# Mutating a minibinder against a bacterial DUF3717 domain-containing protein

Target sequence: MAATITREQITAALERCCNANPASGPGHKLHPDASRMADLFGVMLRHGRHAVELAAVEPDIQEAINRWAAD

Starting binder, 90 residues: SEKYAELIREILEKIRSFVANPPKNPLEEIEKALDKLAEIPAEELPEEPRELEEELRRMIEAGEIPASIGQIIIRIARAAFEEKERLRRQ

This is the structural model for those sequences.
């Protein structure tokens, strides 16, 4: 069965990524993985979705989620 | 619209409260308000969440909130507004 990713799992992954990679530099840039996961979260908000199938997500975003998902 | 302005104020008030009482997961604390914002019809929304972005950037520069938290919220809002524009083209 394809895994589903909830908005709660995305916020946890975002927190993990940002704790390991604080925004820094002149523009306070986010880690690229945090940007990708934030983009997905925003799209889910717009559609009123609380979960999505991971396989339906763009590959770059899938990889970001897999890197920062809790074990 | 008045609904949009009210929700932006609600979100910003909640974020300002994080200064005194930092939550463990800030996104969860504002998620309900963000859902309400996303429910506003596209014709009632501005093209960009400019007011939200401007205040969050000010708070980041003033050191009032962690930069990562502010930038994540800005990015989420931009993505939600950009998705509205993409849906309009379909």
């Amino acid at each position: 069965m394809a895994a589903t990713i909830t908005r709660e799992q995305i916020t946890a992954a975002l927190e993990r990524c940002c704790n390991a990679n604080p925004a820094s530099g002149p523009g306070h840039k986010l880690h690229p993985d945090a940007s990708r996961m934030a983009d997905l979260f925003g799209v889910m908000l717009r559609h009123g979705r609380h979960a999505v199938e991971l396989a339906a997500v763009e590959p770059d975003i899938q990889e970001a989620i897999n890197r920062w998902a809790a074990d | 619209s008045e609904k949009y302005a009210e929700l932006i104020r609600e979100i910003l008030e909640k974020i300002r409260s994080f200064v005194a009482n930092p939550p463990k997961n800030p996104l969860e604390e504002i998620e309900k308000a963000l859902d309400k914002l996303a429910e506003i019809p596209a014709e009632e929304l501005p093209e960009e969440p400019r007011e939200l972005e401007e205040e969050l950037r000010r708070m980041i520069e003033a050191g009032e909130i962690p930069a990562s938290i502010g930038q994540i919220i800005i990015r989420i809002a931009r993505a939600a507004f950009e998705e509205k524009e993409r849906l309009r083209r379909q």

The site is mostly helical. Binder helix 2 meets target Arg7, Leu14, Phe41 and Leu45, while binder helix 4 runs from the target's His28 loop past Asp39 and Gly42 to Arg46 and His47. All structures and binding outcomes here are computer predictions, not measurements.

## p.Asp35Glu + p.Glu39Ala

Note on this pair: predicted binding goes up. Binder Glu35 keeps the salt bridge to target Arg7 and adds packing on Leu45, plausibly through its extra methylene. Binder position 39 has no lasting contact either way. Binder Ala38 loses its backbone hydrogen bond to target Arg46, yet the variant becomes the running best.

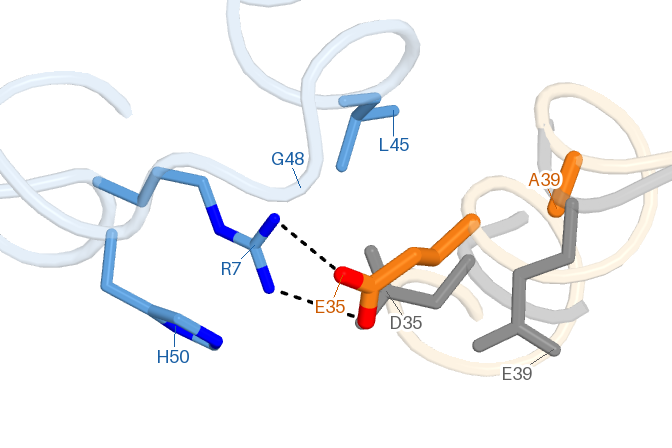
Close-up of p.Asp35Glu + p.Glu39Ala near target Arg7 and Leu45, with old side chains gray, new ones orange and target residues blue. Dashes in these pictures mark polar contacts in a single prediction; some don't hold up in repeat predictions, and the text doesn't count them.

## p.Gln71Arg + p.Glu83Trp

Built from the running best, this variant is predicted to be much the weaker binder. Binder Gln71 hydrogen-bonds to the backbone of target Gly27 and His28, whereas arginine only packs on Leu30. Binder Glu83 lies against target Val43, Arg46 and His47, hydrogen-bonding to the last, whereas tryptophan keeps only Arg46. Both ends of helix 4 thus lose polar attachments.

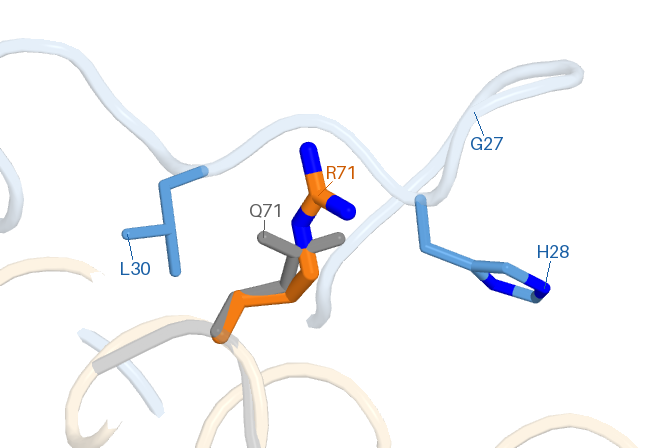
p.Gln71Arg beside target Gly27, His28 and Leu30.

## p.Ile65Ser + p.Glu83Leu

This pair is a large loss for predicted binding. The variant cannot be placed reliably on the target, so its contacts are unknown. Binder Ile65 is a loop residue without stable target contact, which casts suspicion on Leu83, unable to hydrogen-bond to target His47. A disturbed loop remains possible.

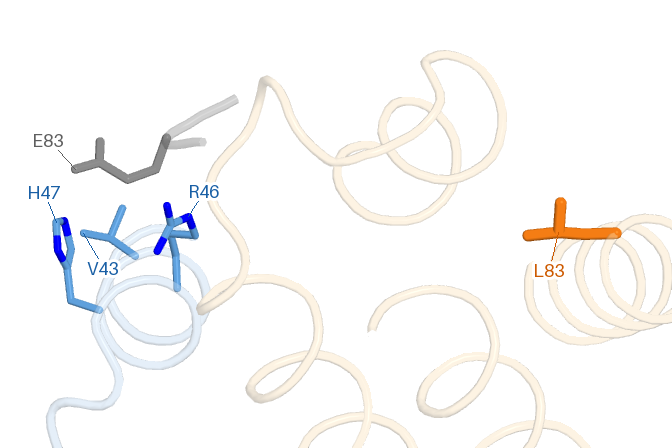
p.Glu83Leu, overlaid on the earlier design's pose, near target Val43, Arg46 and His47.

## p.Glu35Arg + p.Ile60Ala

Note on these mutations: predicted binding drops sharply. Binder Arg35 still rests on target Leu45, but replaces the Arg7 salt bridge with a close pair of positive charges. In binder helix 3, Ala60 no longer reaches target His28, and several hydrogen bonds to that loop disappear. Repulsion and lost packing may both contribute.

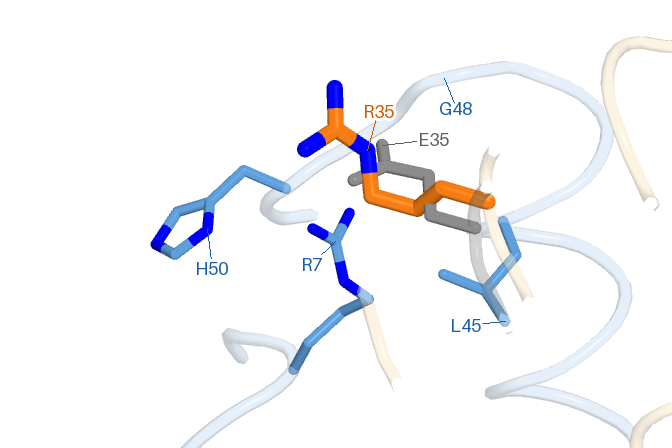
p.Glu35Arg near target Arg7 and Leu45.

## p.Gln71Ile + p.Arg75Asn

Against the running best, this variant is modelled as a far weaker binder. Binder Ile71 preserves packing on target His28 and Leu30, but its hydrocarbon side chain cannot bond to the loop backbone. Binder Arg75 lies across target Ser35 and Ala38 and forms a salt bridge with Asp39; the short, neutral asparagine only grazes them.

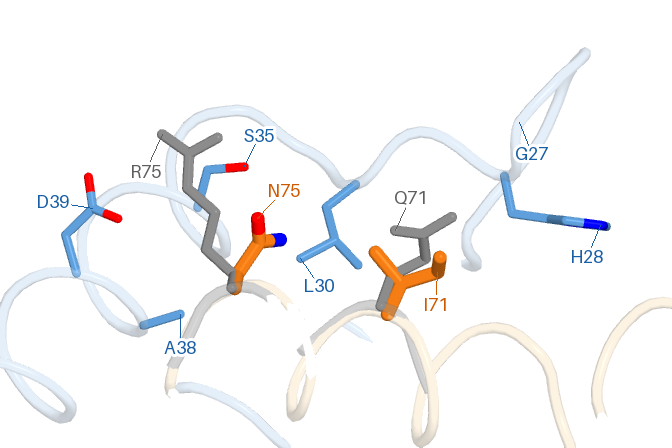
p.Gln71Ile + p.Arg75Asn with target Gly27, His28, Leu30, Ser35, Ala38 and Asp39.

## p.Asn25Ile + p.Leu27Phe + p.Ala79Ile

This trio is a heavy loss for computed binding, and the contacts do not show why. Binder position 25 stays marginal, Phe27 covers target Thr11 and Leu14 as leucine does, and Ile79 adds Gly42 to its Asp39 contact. Bulkier side chains may crowd a close-fitting surface.

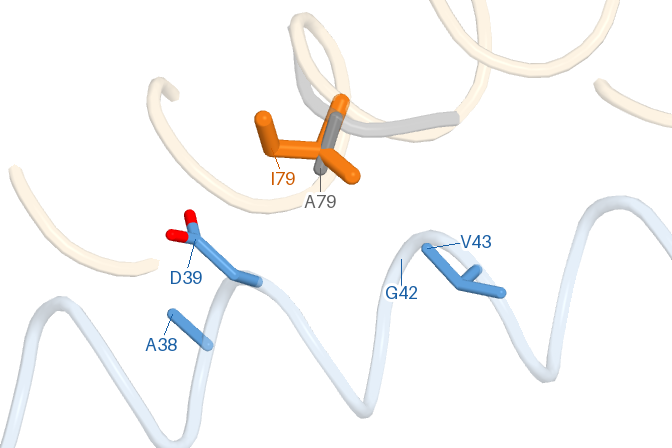
p.Ala79Ile near target Asp39 and Gly42.

## p.Lys24Arg + p.Ile76Val

Note on this pair: predicted binding falls steeply. Binder loop position 24 stays positive and only brushes target Glu15. Binder Val76, one carbon smaller than isoleucine, keeps target Phe41 but exchanges Ala38 for Gly42. Poorer filling of this hydrophobic patch is a possible cause, and binder Ser68 also loses its hydrogen bond to the target Ala23 backbone.

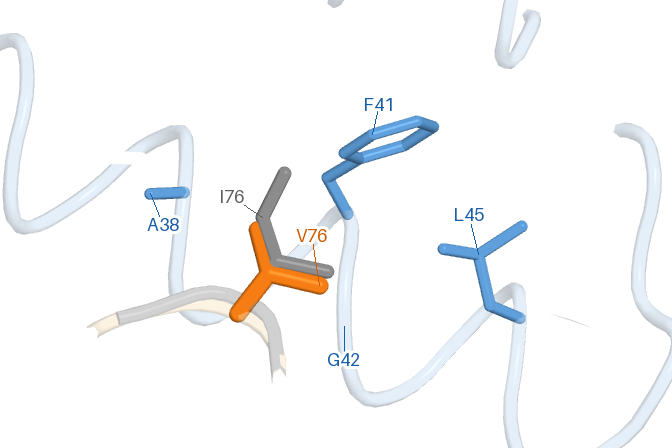
p.Ile76Val among target Ala38, Phe41 and Gly42.

## p.Asn25Ser + p.Lys84Met

Made from the running best, this variant is the stronger binder in prediction. Binder Ser25 hydrogen-bonds to target Glu15, which asparagine only skims. In helix 4, Met84 keeps lysine's packing on target Arg46 without placing a positive charge beside it, probably relieving repulsion. Both mutations enter the running best.

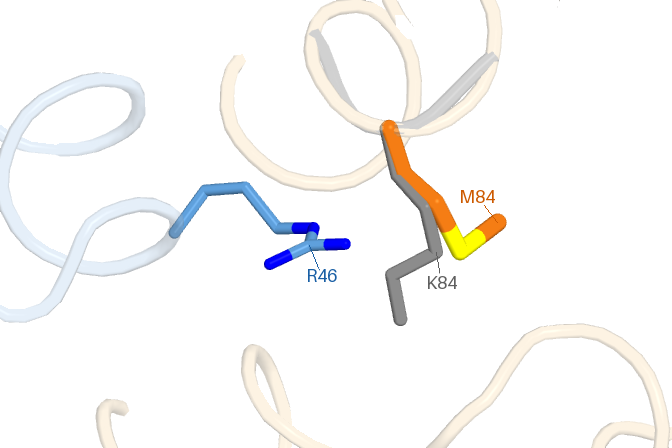
p.Lys84Met beside target Arg46.

## p.Gln71Thr + p.Ile76Phe

These mutations are a major loss for predicted binding. Binder Thr71 retains the hydrogen bond to the target His28 backbone, but loses the Gly27 bond and the packing on His28. Binder Phe76 adds target Leu14 to Ala38 and Phe41. Either the ring fits poorly, or its extra contact cannot offset the shorter reach at 71.

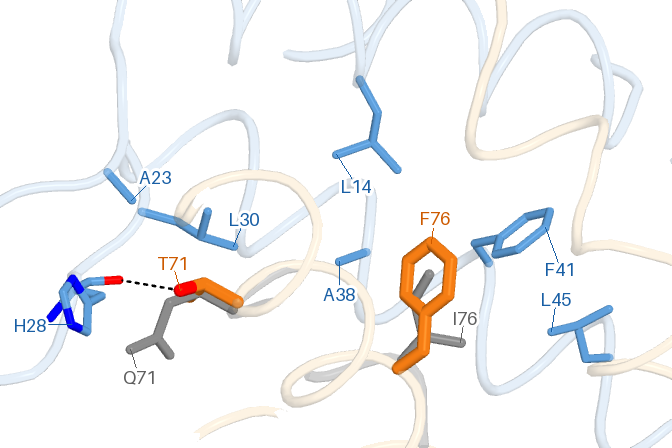
p.Gln71Thr + p.Ile76Phe with target Leu14, His28, Leu30, Ala38 and Phe41.

## p.Ala20Glu + p.Ile40Ala + p.Pro66Ser

Note on this trio: computed binding rises. Binder positions 20 and 66 make no persistent target contact before or after. Binder Ala40 gains a backbone hydrogen bond to target Arg46, and binder Ala38 regains its own, so a smaller side chain may help this loop settle. Binder Gln71 loses its bond to target His28 but keeps Gly27. All three mutations join the running best.

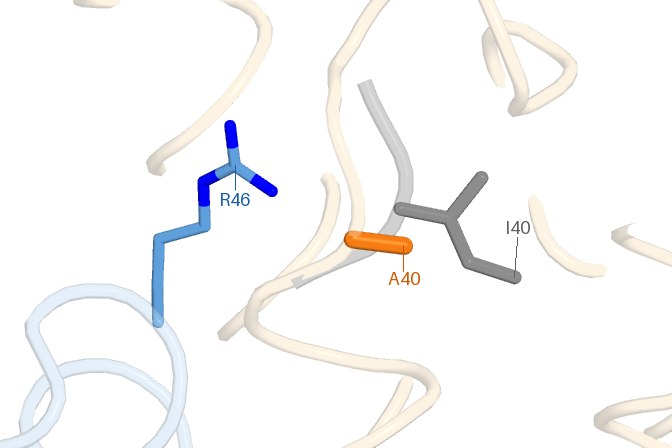
p.Ile40Ala near target Arg46.

## p.Leu34Ile + p.Ala79Tyr

Derived from the running best, this variant is expected to bind far more weakly. Binder Ile34 packs on target Leu45, which leucine scarcely reaches. Tyr79 leaves target Asp39 for Gly42, Val43 and Arg46, while binder Ile76 and Ala80 lose packing and Ala40 loses its hydrogen bond. The ring may wedge the helices apart.

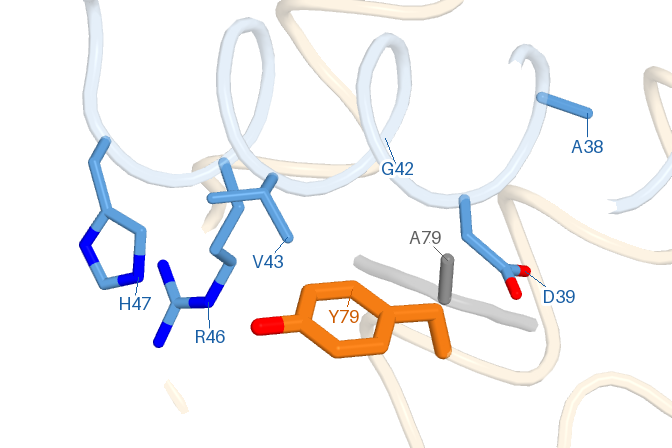
p.Ala79Tyr near target Asp39, Gly42, Val43 and Arg46.

## p.Ser25Asp + p.Glu28Ala

This pair is roughly binding-neutral in prediction and is not kept. Binder Asp25 replaces the hydrogen bond to target Glu15 with a like-charge encounter. Binder Ala28 removes an acid from the vicinity of target Glu8 and Glu15. The effects may cancel, or both positions may matter little.

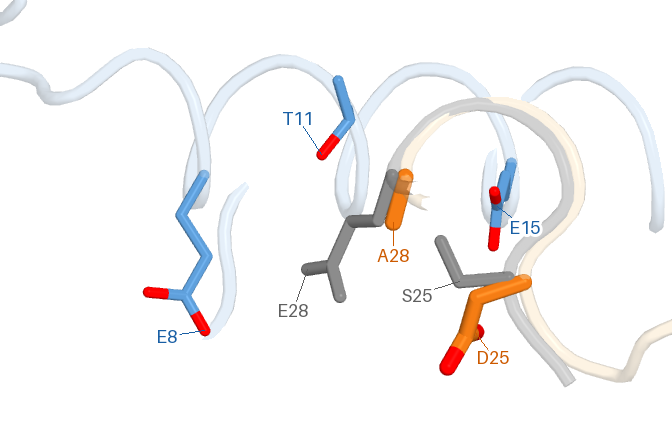
p.Ser25Asp + p.Glu28Ala near target Glu8, Thr11 and Glu15.

## p.Glu31Val + p.Ala79Ile

Note on these mutations: predicted binding goes far down. Binder Val31 keeps target Phe41 and removes a like charge near Glu8, but gives up both packing and a salt bridge with Arg7. Ile79 again adds target Gly42, while binder Leu27 loses target Glu15. The missing charge pair and bulk at 79 are both plausible causes.

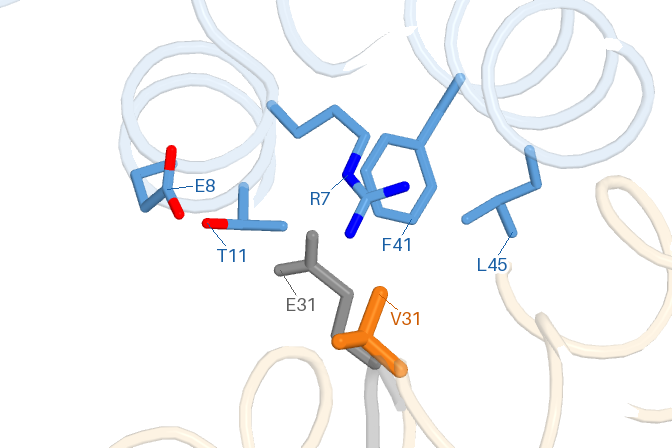
p.Glu31Val near target Arg7, Glu8 and Phe41.

## p.Ile60Lys + p.Ala80Gln + p.Met84Gln

Built on the running best, this variant is the weaker binder by prediction. Binder Lys60 still touches target His28, Gln80 adds Leu45 to Gly42, and Gln84 gains a hydrogen bond to Arg46. However, binder Ala40 and Gln71 lose their hydrogen bonds, and Ile72 leaves target Leu14. The local gains may come at the expense of overall fit.

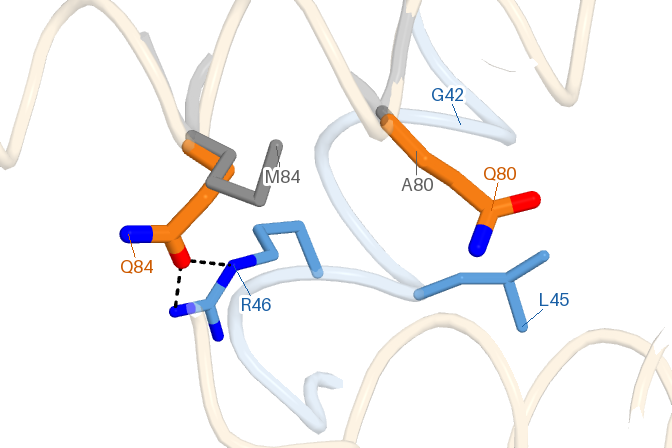
p.Ala80Gln + p.Met84Gln with target Gly42, Leu45 and Arg46.

## p.Leu27Lys + p.Glu83Lys

This pair is a severe loss for modelled binding. No dependable bound arrangement emerges, so the explanation rests on the old contacts. Lys27 would bring charge to where binder Leu27 covers target Thr11, Leu14 and Glu15. Lys83 would reverse the charge beside target Arg46 and His47.

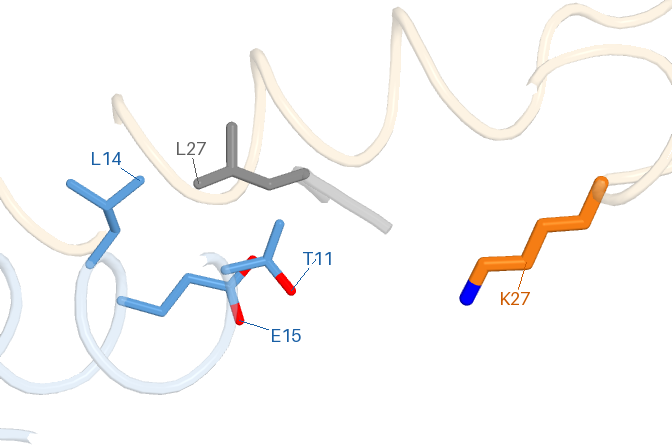
p.Leu27Lys, superimposed on the earlier design's pose, near target Thr11, Leu14 and Glu15.

## p.Glu28His + p.Leu34Ile

Note on this pair: predicted binding goes down. Binder His28 loses glutamate's faint target contacts, and Ile34 again packs on target Leu45. Backbone hydrogen bonds from binder Leu27 to target Glu15 and binder Ala40 to target Arg46 vanish. Isoleucine's branching near the backbone might shift helix 2, though its effect is never isolated.

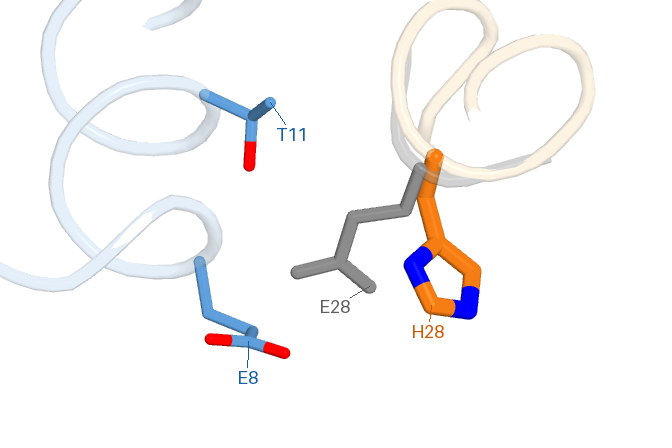
p.Glu28His near target Glu8 and Thr11.

## What the predictions favor

The overall best carries p.Ala20Glu + p.Asn25Ser + p.Asp35Glu + p.Glu39Ala + p.Ile40Ala + p.Pro66Ser + p.Lys84Met. It is predicted to bind far better than the start, with a confidently modelled interface.

Final binder: SEKYAELIREILEKIRSFVENPPKSPLEEIEKALEKLAAAPAEELPEEPRELEEELRRMIEAGEISASIGQIIIRIARAAFEEMERLRRQ

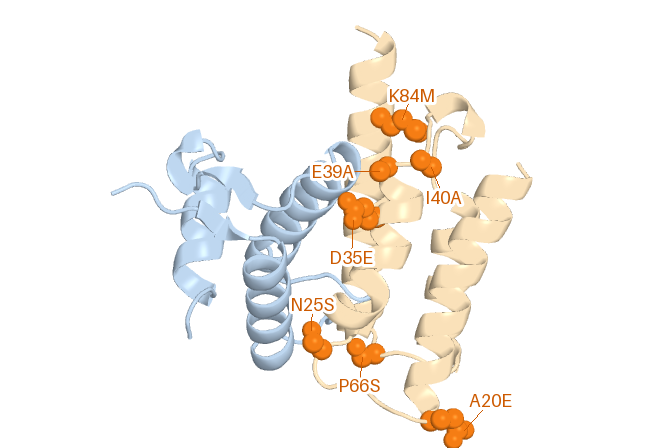
The final complex, with the target pale blue, the binder pale orange and side chains that differ from the start as orange spheres.

Every variant combines mutations, so preferences at single positions are inferences. The predictions favor matched charges: binder Glu31 and Glu35 at target Arg7, binder Arg75 at target Asp39, and binder Glu83 at target Arg46 and His47, with neutral Met84 alongside. They also favor binder Gln71, which can pack on the target's His28 loop while bonding to the Gly27 backbone.

The favored nonpolar contacts are aliphatic: binder Leu27 and Ile72 on target Leu14, binder Ile76 on target Ala38 and Phe41, and binder Ile60 on target His28. Alanine appears to suit binder positions 79 and 80, close against the target helix, and position 40, whose backbone meets target Arg46.

The predictions argue against positive charges facing target Arg7 or Arg46, replacing binder Gln71 or Glu83, resizing binder Ile76, and adding bulk at binder position 79, even when it brings new contacts.